# Editing an antibody Fv against a DUF433 domain-containing protein from Terriglobia

Target sequence: MSDSEEVARAITRDPETMHGVPVFSGTRVPVQTLFECIEGGDSLAEFLEGFPTVSSDLAIDALEEAKHLLLARTS

Starting Fv, with each chain numbered sequentially: VH: QVQLVQSGAEVKKPGASVKVSCKASGYSQFSYFISWVRQAPGQGIEWMGWINLKDGTTNYAQKVQGRVTMTTDRSTSTAYMDLRSLRSDDTAVYYCARDRFLRYGGSYYPLGIDVWGQGTTVTVSS VL: DVVMTQSPLSLPVTLGQPASISCRSSQSLEDDIGGTNLNWFQQRPGQSPRRLIYKAPYRDSGVPDRFSGSGSGTDFTLKISRVEAEDVGFYYCMQDLSDPRTFGGGTKVEIK

All structures and binding outcomes here were computed, and none was measured.

## Design 1: heavy Phe101 to Pro, Tyr104 to Phe and Gly105 to Leu

In CDR-H3, Phe101 grazed target Asp42, Tyr104 rested on Thr33, and the Gly105 backbone hydrogen-bonded to Glu36. With these edits introduced, predicted affinity held steady, so the starting Fv remained the working design.

Heavy Phe104 reached target Pro30, Thr33 and Phe51, while Leu105 kept the backbone bond and added Pro30 and Gln32. Heavy Arg103, however, lost its hydrogen bond to target Gly40, so gains and losses may have cancelled.

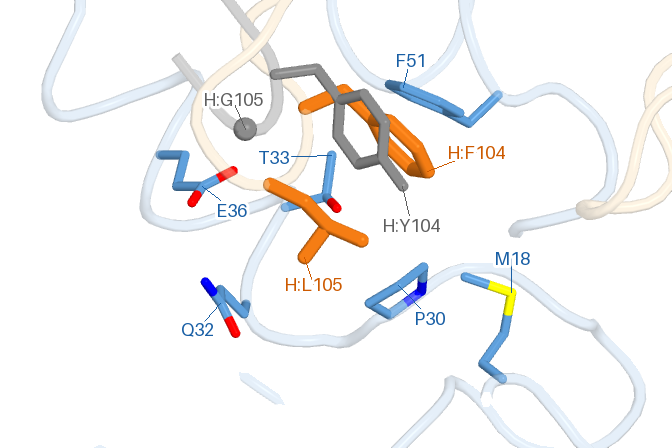
Heavy Tyr104 to Phe and Gly105 to Leu near target Pro30, Thr33 and Glu36, with old side chains gray, new ones orange and target residues blue. These views use one predicted model apiece and draw its polar contacts as dashes; the discussion ignores those that don't recur across predictions.

## Design 2: heavy Leu102 to Phe

Leu102, in CDR-H3, nestled against target Cys37, Asp42, Glu46, Phe47 and Phe51. Relative to the working design, Phe weakened the predicted association and was dropped.

No reliable complex emerged. A rigid ring may have fitted poorly among those neighbors, at least with the Fv in this orientation.

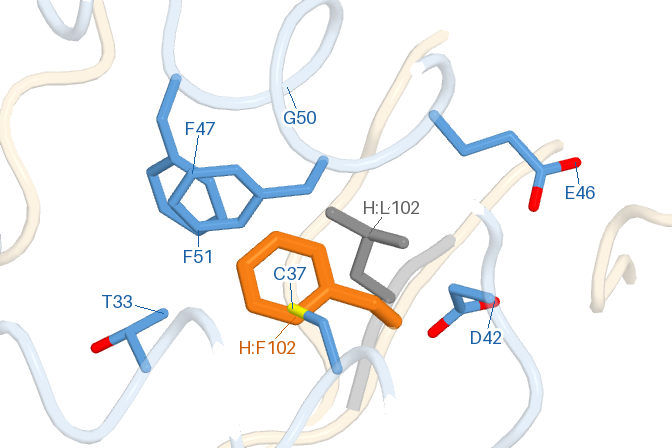
Heavy Leu102 to Phe, overlaid on the earlier pose near target Cys37, Phe47 and Phe51.

## Design 3: light Lys55 to Gln

Lys55, in CDR-L2, lay against target Pro52. Gln appeared to impair modeled binding and was not kept.

The variant could not be placed with confidence. Lysine's hydrocarbon stem may have suited the proline ring better than a shorter, polar amide did.

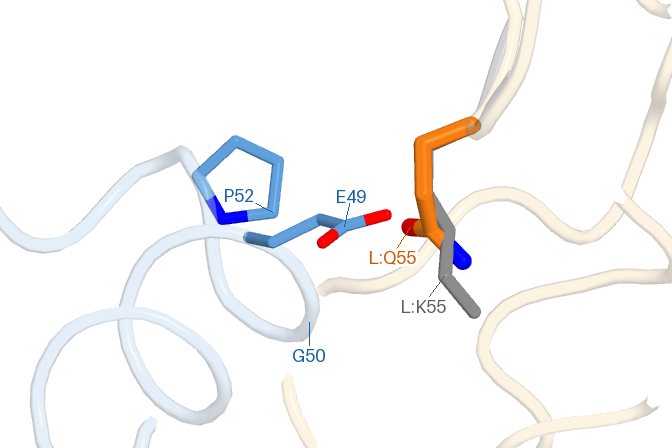
Light Lys55 to Gln, overlaid on the earlier pose beside target Pro52.

## Design 4: heavy Leu102 to Tyr, Gly105 to Asn and Tyr109 to Ile

Leu102 sat by target Cys37 and Phe51, the Gly105 backbone bonded to Glu36, and Tyr109 leaned on Phe51. These edits were expected to lower affinity and were set aside.

The pose was uncertain. Another ring at heavy 102 was a plausible cause, although the other edits could have contributed.

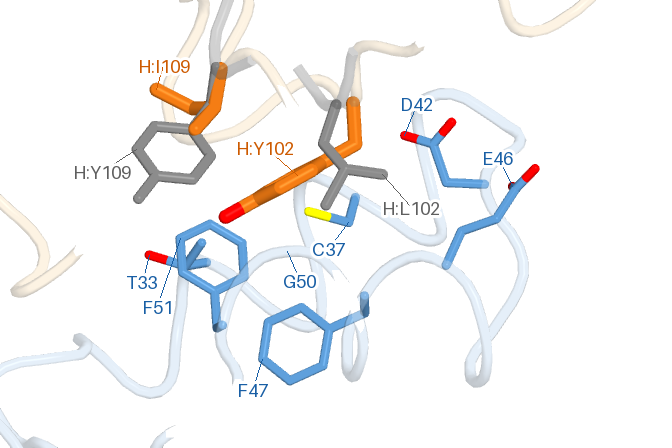
Heavy Leu102 to Tyr and Tyr109 to Ile, overlaid on the earlier pose around target Cys37 and Phe51.

## Design 5: heavy Leu102 to Ile, Tyr104 to Arg and Tyr109 to Ala

Leu102 and Tyr109 both met target Phe51, and Tyr104 met Thr33. Predicted binding was essentially unaffected by the three edits, and the working design stood.

Heavy Ile102 retained only target Cys37 and Phe51, Arg104 brushed Glu36, and Ala109 made no lasting contact. This tolerance suggested that neither tyrosine was essential.

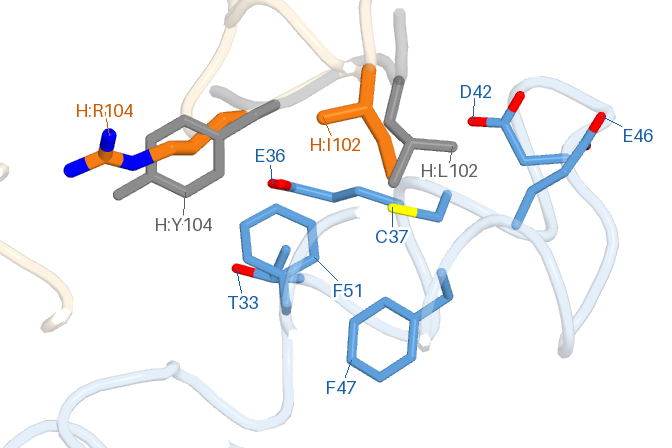
Heavy Leu102 to Ile and Tyr104 to Arg near target Glu36, Cys37 and Phe51.

## Design 6: heavy Phe30 to Tyr, Phe101 to Tyr and Leu102 to Phe

Phe30, in CDR-H1, had no stable contact, Phe101 skimmed target Asp42, and Leu102 lay among Cys37, Phe47 and Phe51. With these edits, computed affinity fell, and none was retained.

No dependable pose was found. Heavy Phe102 had done the same alone, so it was the likeliest cause.

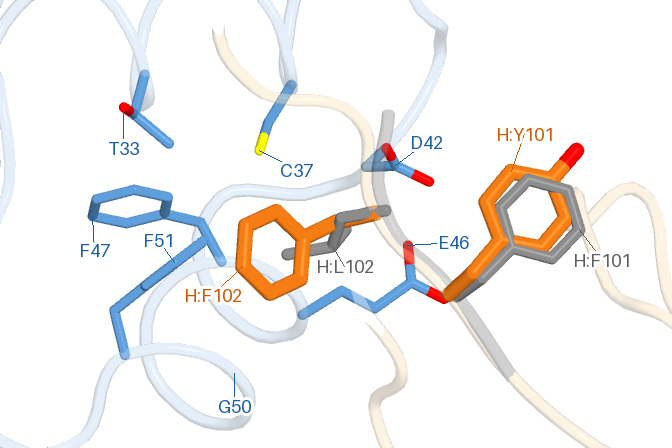
Heavy Leu102 to Phe and Phe101 to Tyr, overlaid on the earlier pose near target Asp42 and Phe51.

## Design 7: heavy Tyr104 to Phe

Tyr104 rested on target Thr33. Removing its hydroxyl did not appreciably alter the predicted association, so Tyr stayed.

Phe touched target Thr33, Glu36, Cys37 and Phe51, while heavy Arg103 stopped packing against Gly40. The hydroxyl seemed dispensable, and wider contact brought no clear benefit.

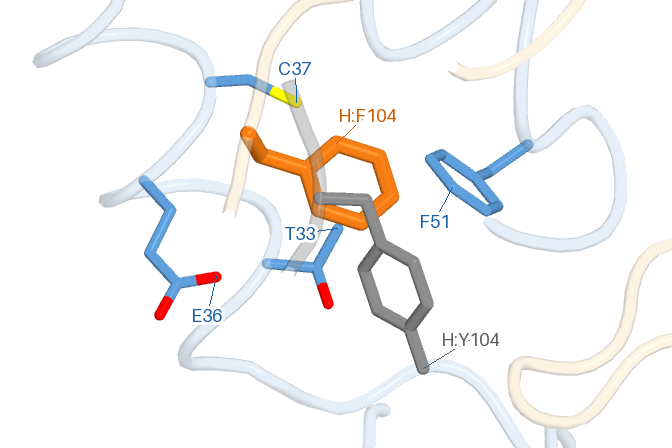
Heavy Tyr104 to Phe beside target Thr33, Glu36, Cys37 and Phe51.

## Design 8: heavy Ser31 to Asn, light Gly35 to Gln and light Tyr54 to Arg

Heavy Ser31 grazed target Asp42, light Gly35 in CDR-L1 made no steady contact, and light Tyr54, a framework residue, lay on Glu49. Together, the edits appeared to enhance modeled binding greatly, and this became the working design.

Light Gln35 hydrogen-bonded to the target Gly50 backbone and packed against Phe51, while light Arg54 bonded to the Glu49 backbone. Heavy Asn31 only brushed Gly40. The pose shifted, and heavy Arg100 gained a salt bridge to target Asp42 and a bond to the Glu46 backbone. Long hydrogen-bond donors plausibly suited these exposed backbone groups, but no edit was tested alone.

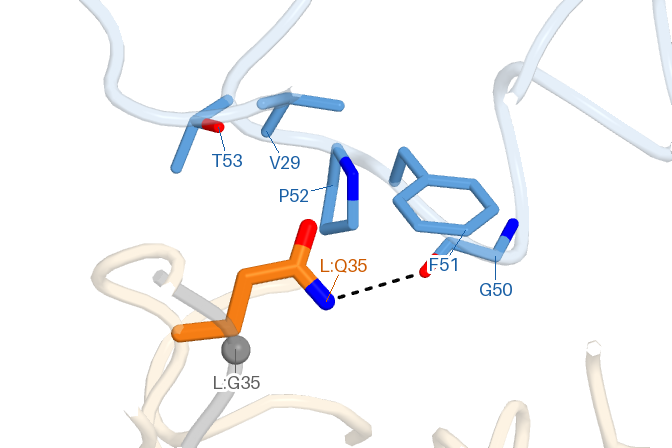
Light Gly35 to Gln near target Gly50, Phe51 and Pro52.

## Design 9: heavy Asp114 to Glu, light Asp32 to Ser and light Tyr58 to Thr

Heavy Asp114 sat near the like-charged target Glu49, light Asp32 skimmed Met18 and Arg28, and light Tyr58 covered Pro52. This combination was expected to lower affinity sharply and was discarded.

No trustworthy pose remained. A longer acid could have increased repulsion from target Glu49, and Thr offered no ring for Pro52, but these effects could not be separated.

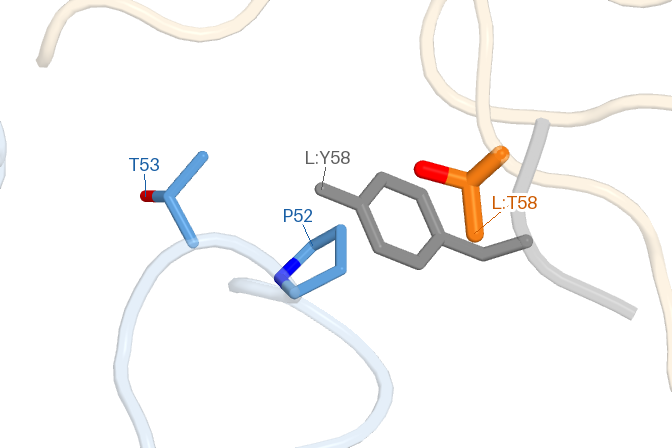
Light Tyr58 to Thr beside target Pro52 and Thr53.

## Design 10: light Asp32 to Met

Asp32, in CDR-L1, made glancing contact with target Met18 and Arg28. Predicted binding was diminished by Met, so Asp stayed.

Met only brushed target Arg28, and heavy Arg100 lost its bonds to Asp42 and the Glu46 backbone. The negative charge may have helped position the loop beside the arginine.

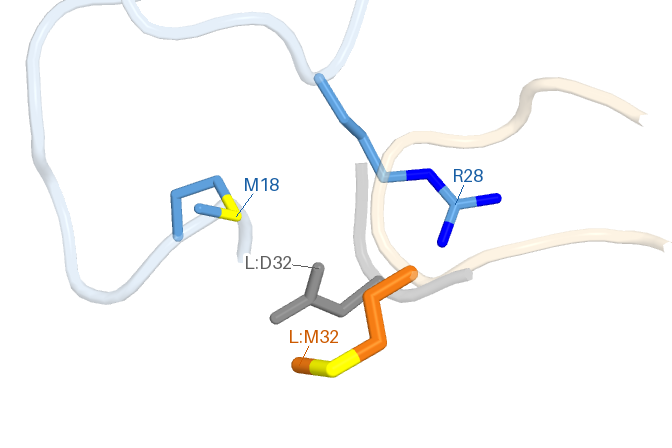
Light Asp32 to Met near target Met18 and Arg28.

## Design 11: light Ile33 to Phe

Ile33, also in CDR-L1, now touched target Met18 and Phe51. With Phe introduced, predicted affinity rose, and the edit joined the working design.

The ring lay against target Val29, Pro30 and Phe51, probably covering this nonpolar patch more fully. The pose shifted again: heavy Asn31 gained a hydrogen bond to target Asp42, while heavy Arg100 lost the bonds it had gained in design 8.

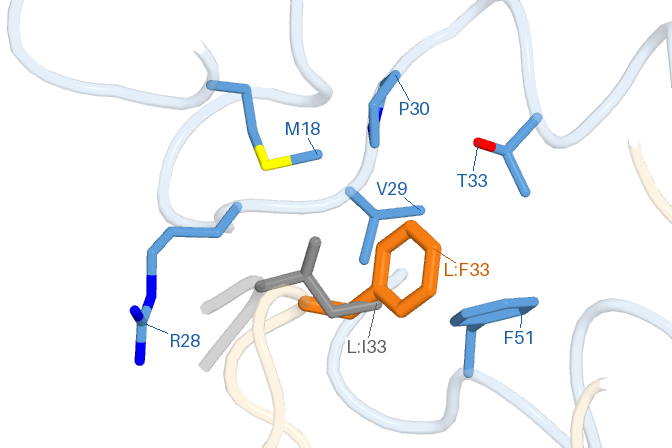
Light Ile33 to Phe among target Met18, Val29, Pro30 and Phe51.

## Design 12: heavy Arg103 to Tyr, light Glu30 to Gln and light Tyr58 to Asn

Heavy Arg103 bonded through its backbone to target Asp42, light Glu30 formed a salt bridge with Arg28, and light Tyr58 lay on Pro52. Relative to the working design, the edits weakened the computed association and were dropped.

Heavy Tyr103 kept the backbone bond and light Asn58 still met target Pro52, but light Gln30 lost Arg28. Poorer charge complementarity and a smaller surface against the proline were both possible causes.

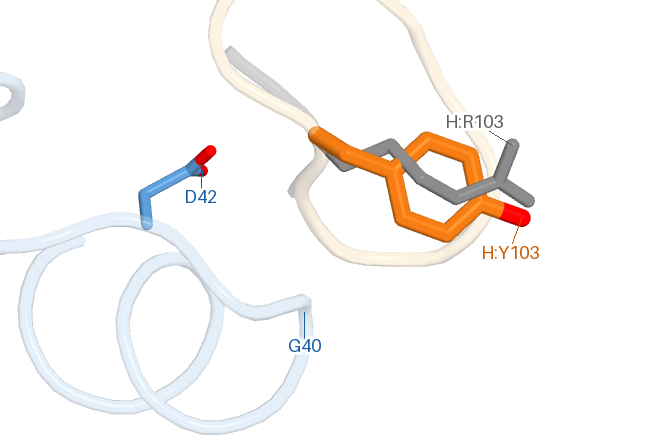
Heavy Arg103 to Tyr near target Gly40 and Asp42.

## Design 13: heavy Leu102 to Phe, light Lys55 to Leu and light Leu97 to Gly

Heavy Leu102 touched target Cys37, Asp42, Glu46, Phe47 and Phe51, and light Lys55 touched Gly50 and Pro52. Light Leu97, in CDR-L3, had no persistent contact. The set appeared to enhance modeled binding and became the working design.

In a shifted pose, heavy Phe102 met target Thr33 and Phe51, light Leu55 rested on Pro52, and light Gly97 stayed clear. Heavy Gln29 gained a hydrogen bond to target Asp42, and heavy Phe30 bonded backbone to backbone with Gly40, although light Glu30 lost its salt bridge. The new orientation may have accommodated the ring disfavored in design 2, but the credit belonged to the set.

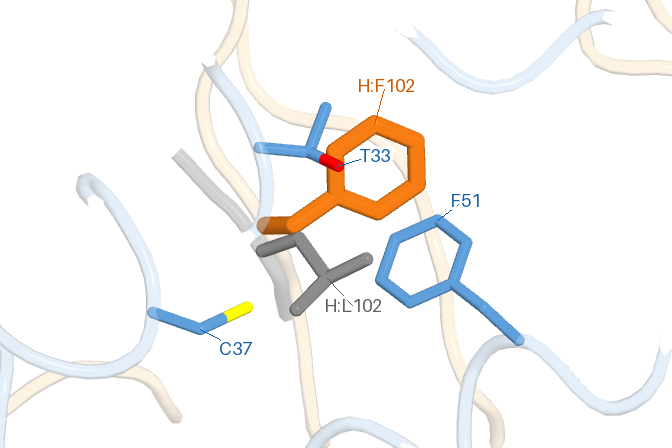
Heavy Leu102 to Phe near target Thr33, Cys37 and Phe51, with the old binder overlaid on the new pose.

## Design 14: heavy Phe102 to Trp, heavy Tyr104 to Phe and light Tyr58 to Trp

Heavy Phe102 contacted target Thr33 and Phe51, heavy Tyr104 contacted Pro30 and Gln32, and light Tyr58 contacted Pro52. These edits were expected to lower affinity and were not adopted.

All those contacts survived, with heavy Trp102 adding target Pro30 and heavy Phe104 adding Val21. The contacts did not explain the decline, though either tryptophan may have been too bulky.

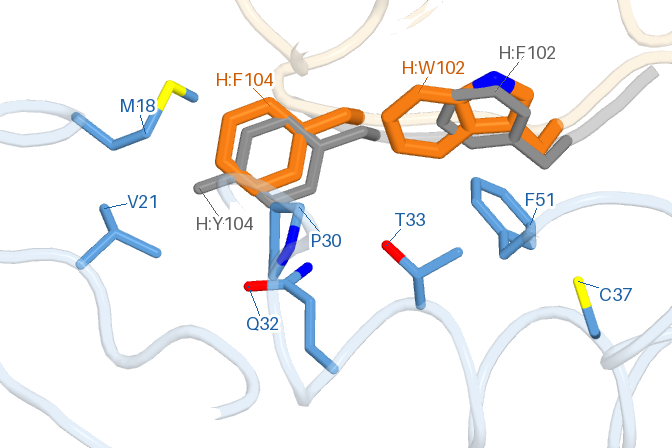
Heavy Tyr104 to Phe and Phe102 to Trp around target Val21, Pro30, Thr33 and Phe51.

## Design 15: heavy Arg100 to Asn

Arg100, in CDR-H3, once more formed a salt bridge with target Asp42 and bonded to the Glu46 backbone. Predicted binding was greatly diminished by Asn, so Arg stayed.

Asn made no lasting contact, and heavy Gln29 and Phe30 lost their hold on target Gly40, Gly41 and Asp42. Arginine's reach and charge probably anchored this whole side of the interface.

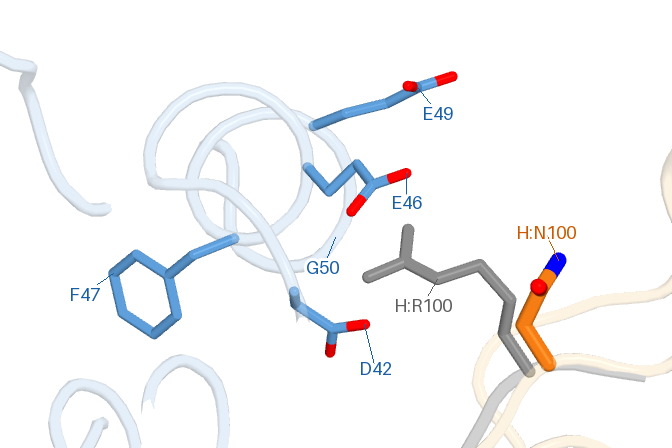
Heavy Arg100 to Asn near target Asp42, Glu46 and Glu49.

## Design 16: heavy Arg98 to Gln, heavy Arg100 to His and light Gly34 to Ile

Heavy Arg98 grazed target Glu46, heavy Arg100 engaged Asp42 and Glu46, and light Gly34 skimmed Arg28. With these edits, computed affinity fell steeply, and all were rejected.

The complex could not be modeled reliably. Losing heavy Arg100 may have been enough, since histidine is shorter and mostly neutral.

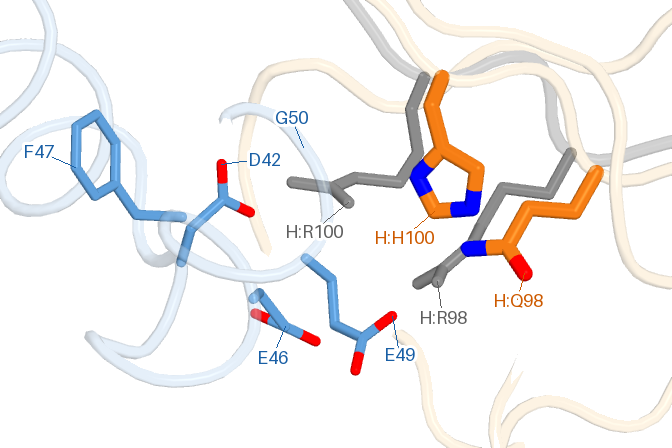
Heavy Arg100 to His and Arg98 to Gln near target Asp42, Glu46 and Glu49.

## Design 17: heavy Gln29 to Asp, light Arg54 to Asn and light Leu55 to Gly

Heavy Gln29 hydrogen-bonded to target Asp42 and Glu46, light Arg54 bonded to the Glu49 backbone, and light Leu55 covered Pro52. The edits greatly weakened the predicted association, and the working design was unchanged.

No convincing pose was obtained. Each edit could have hurt, by putting an acid beside acids, shortening a donor or uncovering the proline.

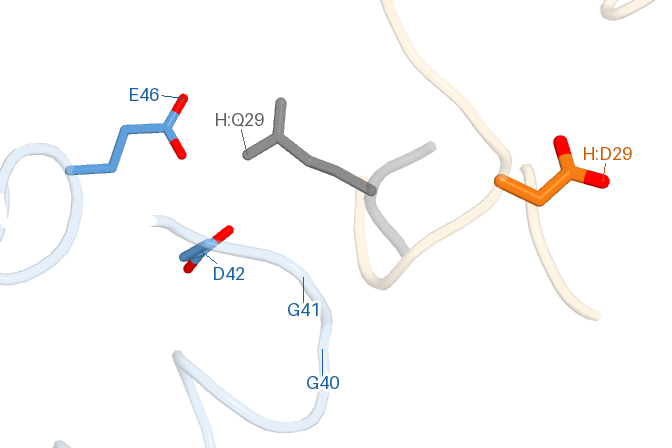
Heavy Gln29 to Asp, overlaid on the earlier pose near target Asp42 and Glu46.

## The resulting Fv and what the target wants

Design 13 was best overall, with far stronger predicted binding than the start and a confidently modeled interface. It carried heavy Asn31 and Phe102, and light Phe33, Gln35, Arg54, Leu55 and Gly97.

Final sequence: VH: QVQLVQSGAEVKKPGASVKVSCKASGYSQFNYFISWVRQAPGQGIEWMGWINLKDGTTNYAQKVQGRVTMTTDRSTSTAYMDLRSLRSDDTAVYYCARDRFFRYGGSYYPLGIDVWGQGTTVTVSS VL: DVVMTQSPLSLPVTLGQPASISCRSSQSLEDDFGQTNLNWFQQRPGQSPRRLIRLAPYRDSGVPDRFSGSGSGTDFTLKISRVEAEDVGFYYCMQDGSDPRTFGGGTKVEIK

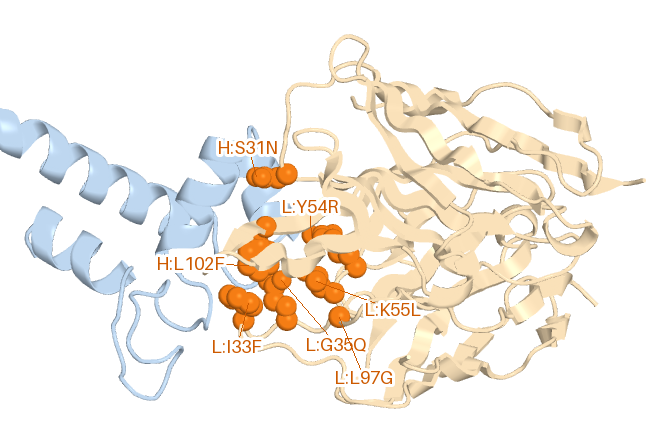
The final complex, with the target pale blue, the binder pale orange and side chains differing from the start as orange spheres.

The predictions favored positive charges and hydrogen-bond donors facing target Asp42, Glu46 and Glu49. Heavy Arg100 had the clearest support, with heavy Gln29 and Asn31 bonding nearby. Light Arg51 formed a salt bridge with target Glu49, while light Arg54 and Gln35 reached the backbone of Glu49 and Gly50.

Around target Pro30, Phe51 and Pro52, they favored nonpolar cover: Phe at light 33, Leu and Tyr at light 55 and 58, and at heavy 102 a hydrophobic residue sized to the pose. Near target Arg28, light 32 did better as Asp than as Met. Heavy 104 was comparatively tolerant.

The predictions argued against shorter, neutral residues at heavy 100 and Gln at light 55. Less certainly, since these came in combinations, they disfavored added acid facing the acidic patch, small residues at light 55 or 58, and tryptophan at heavy 102 or light 58.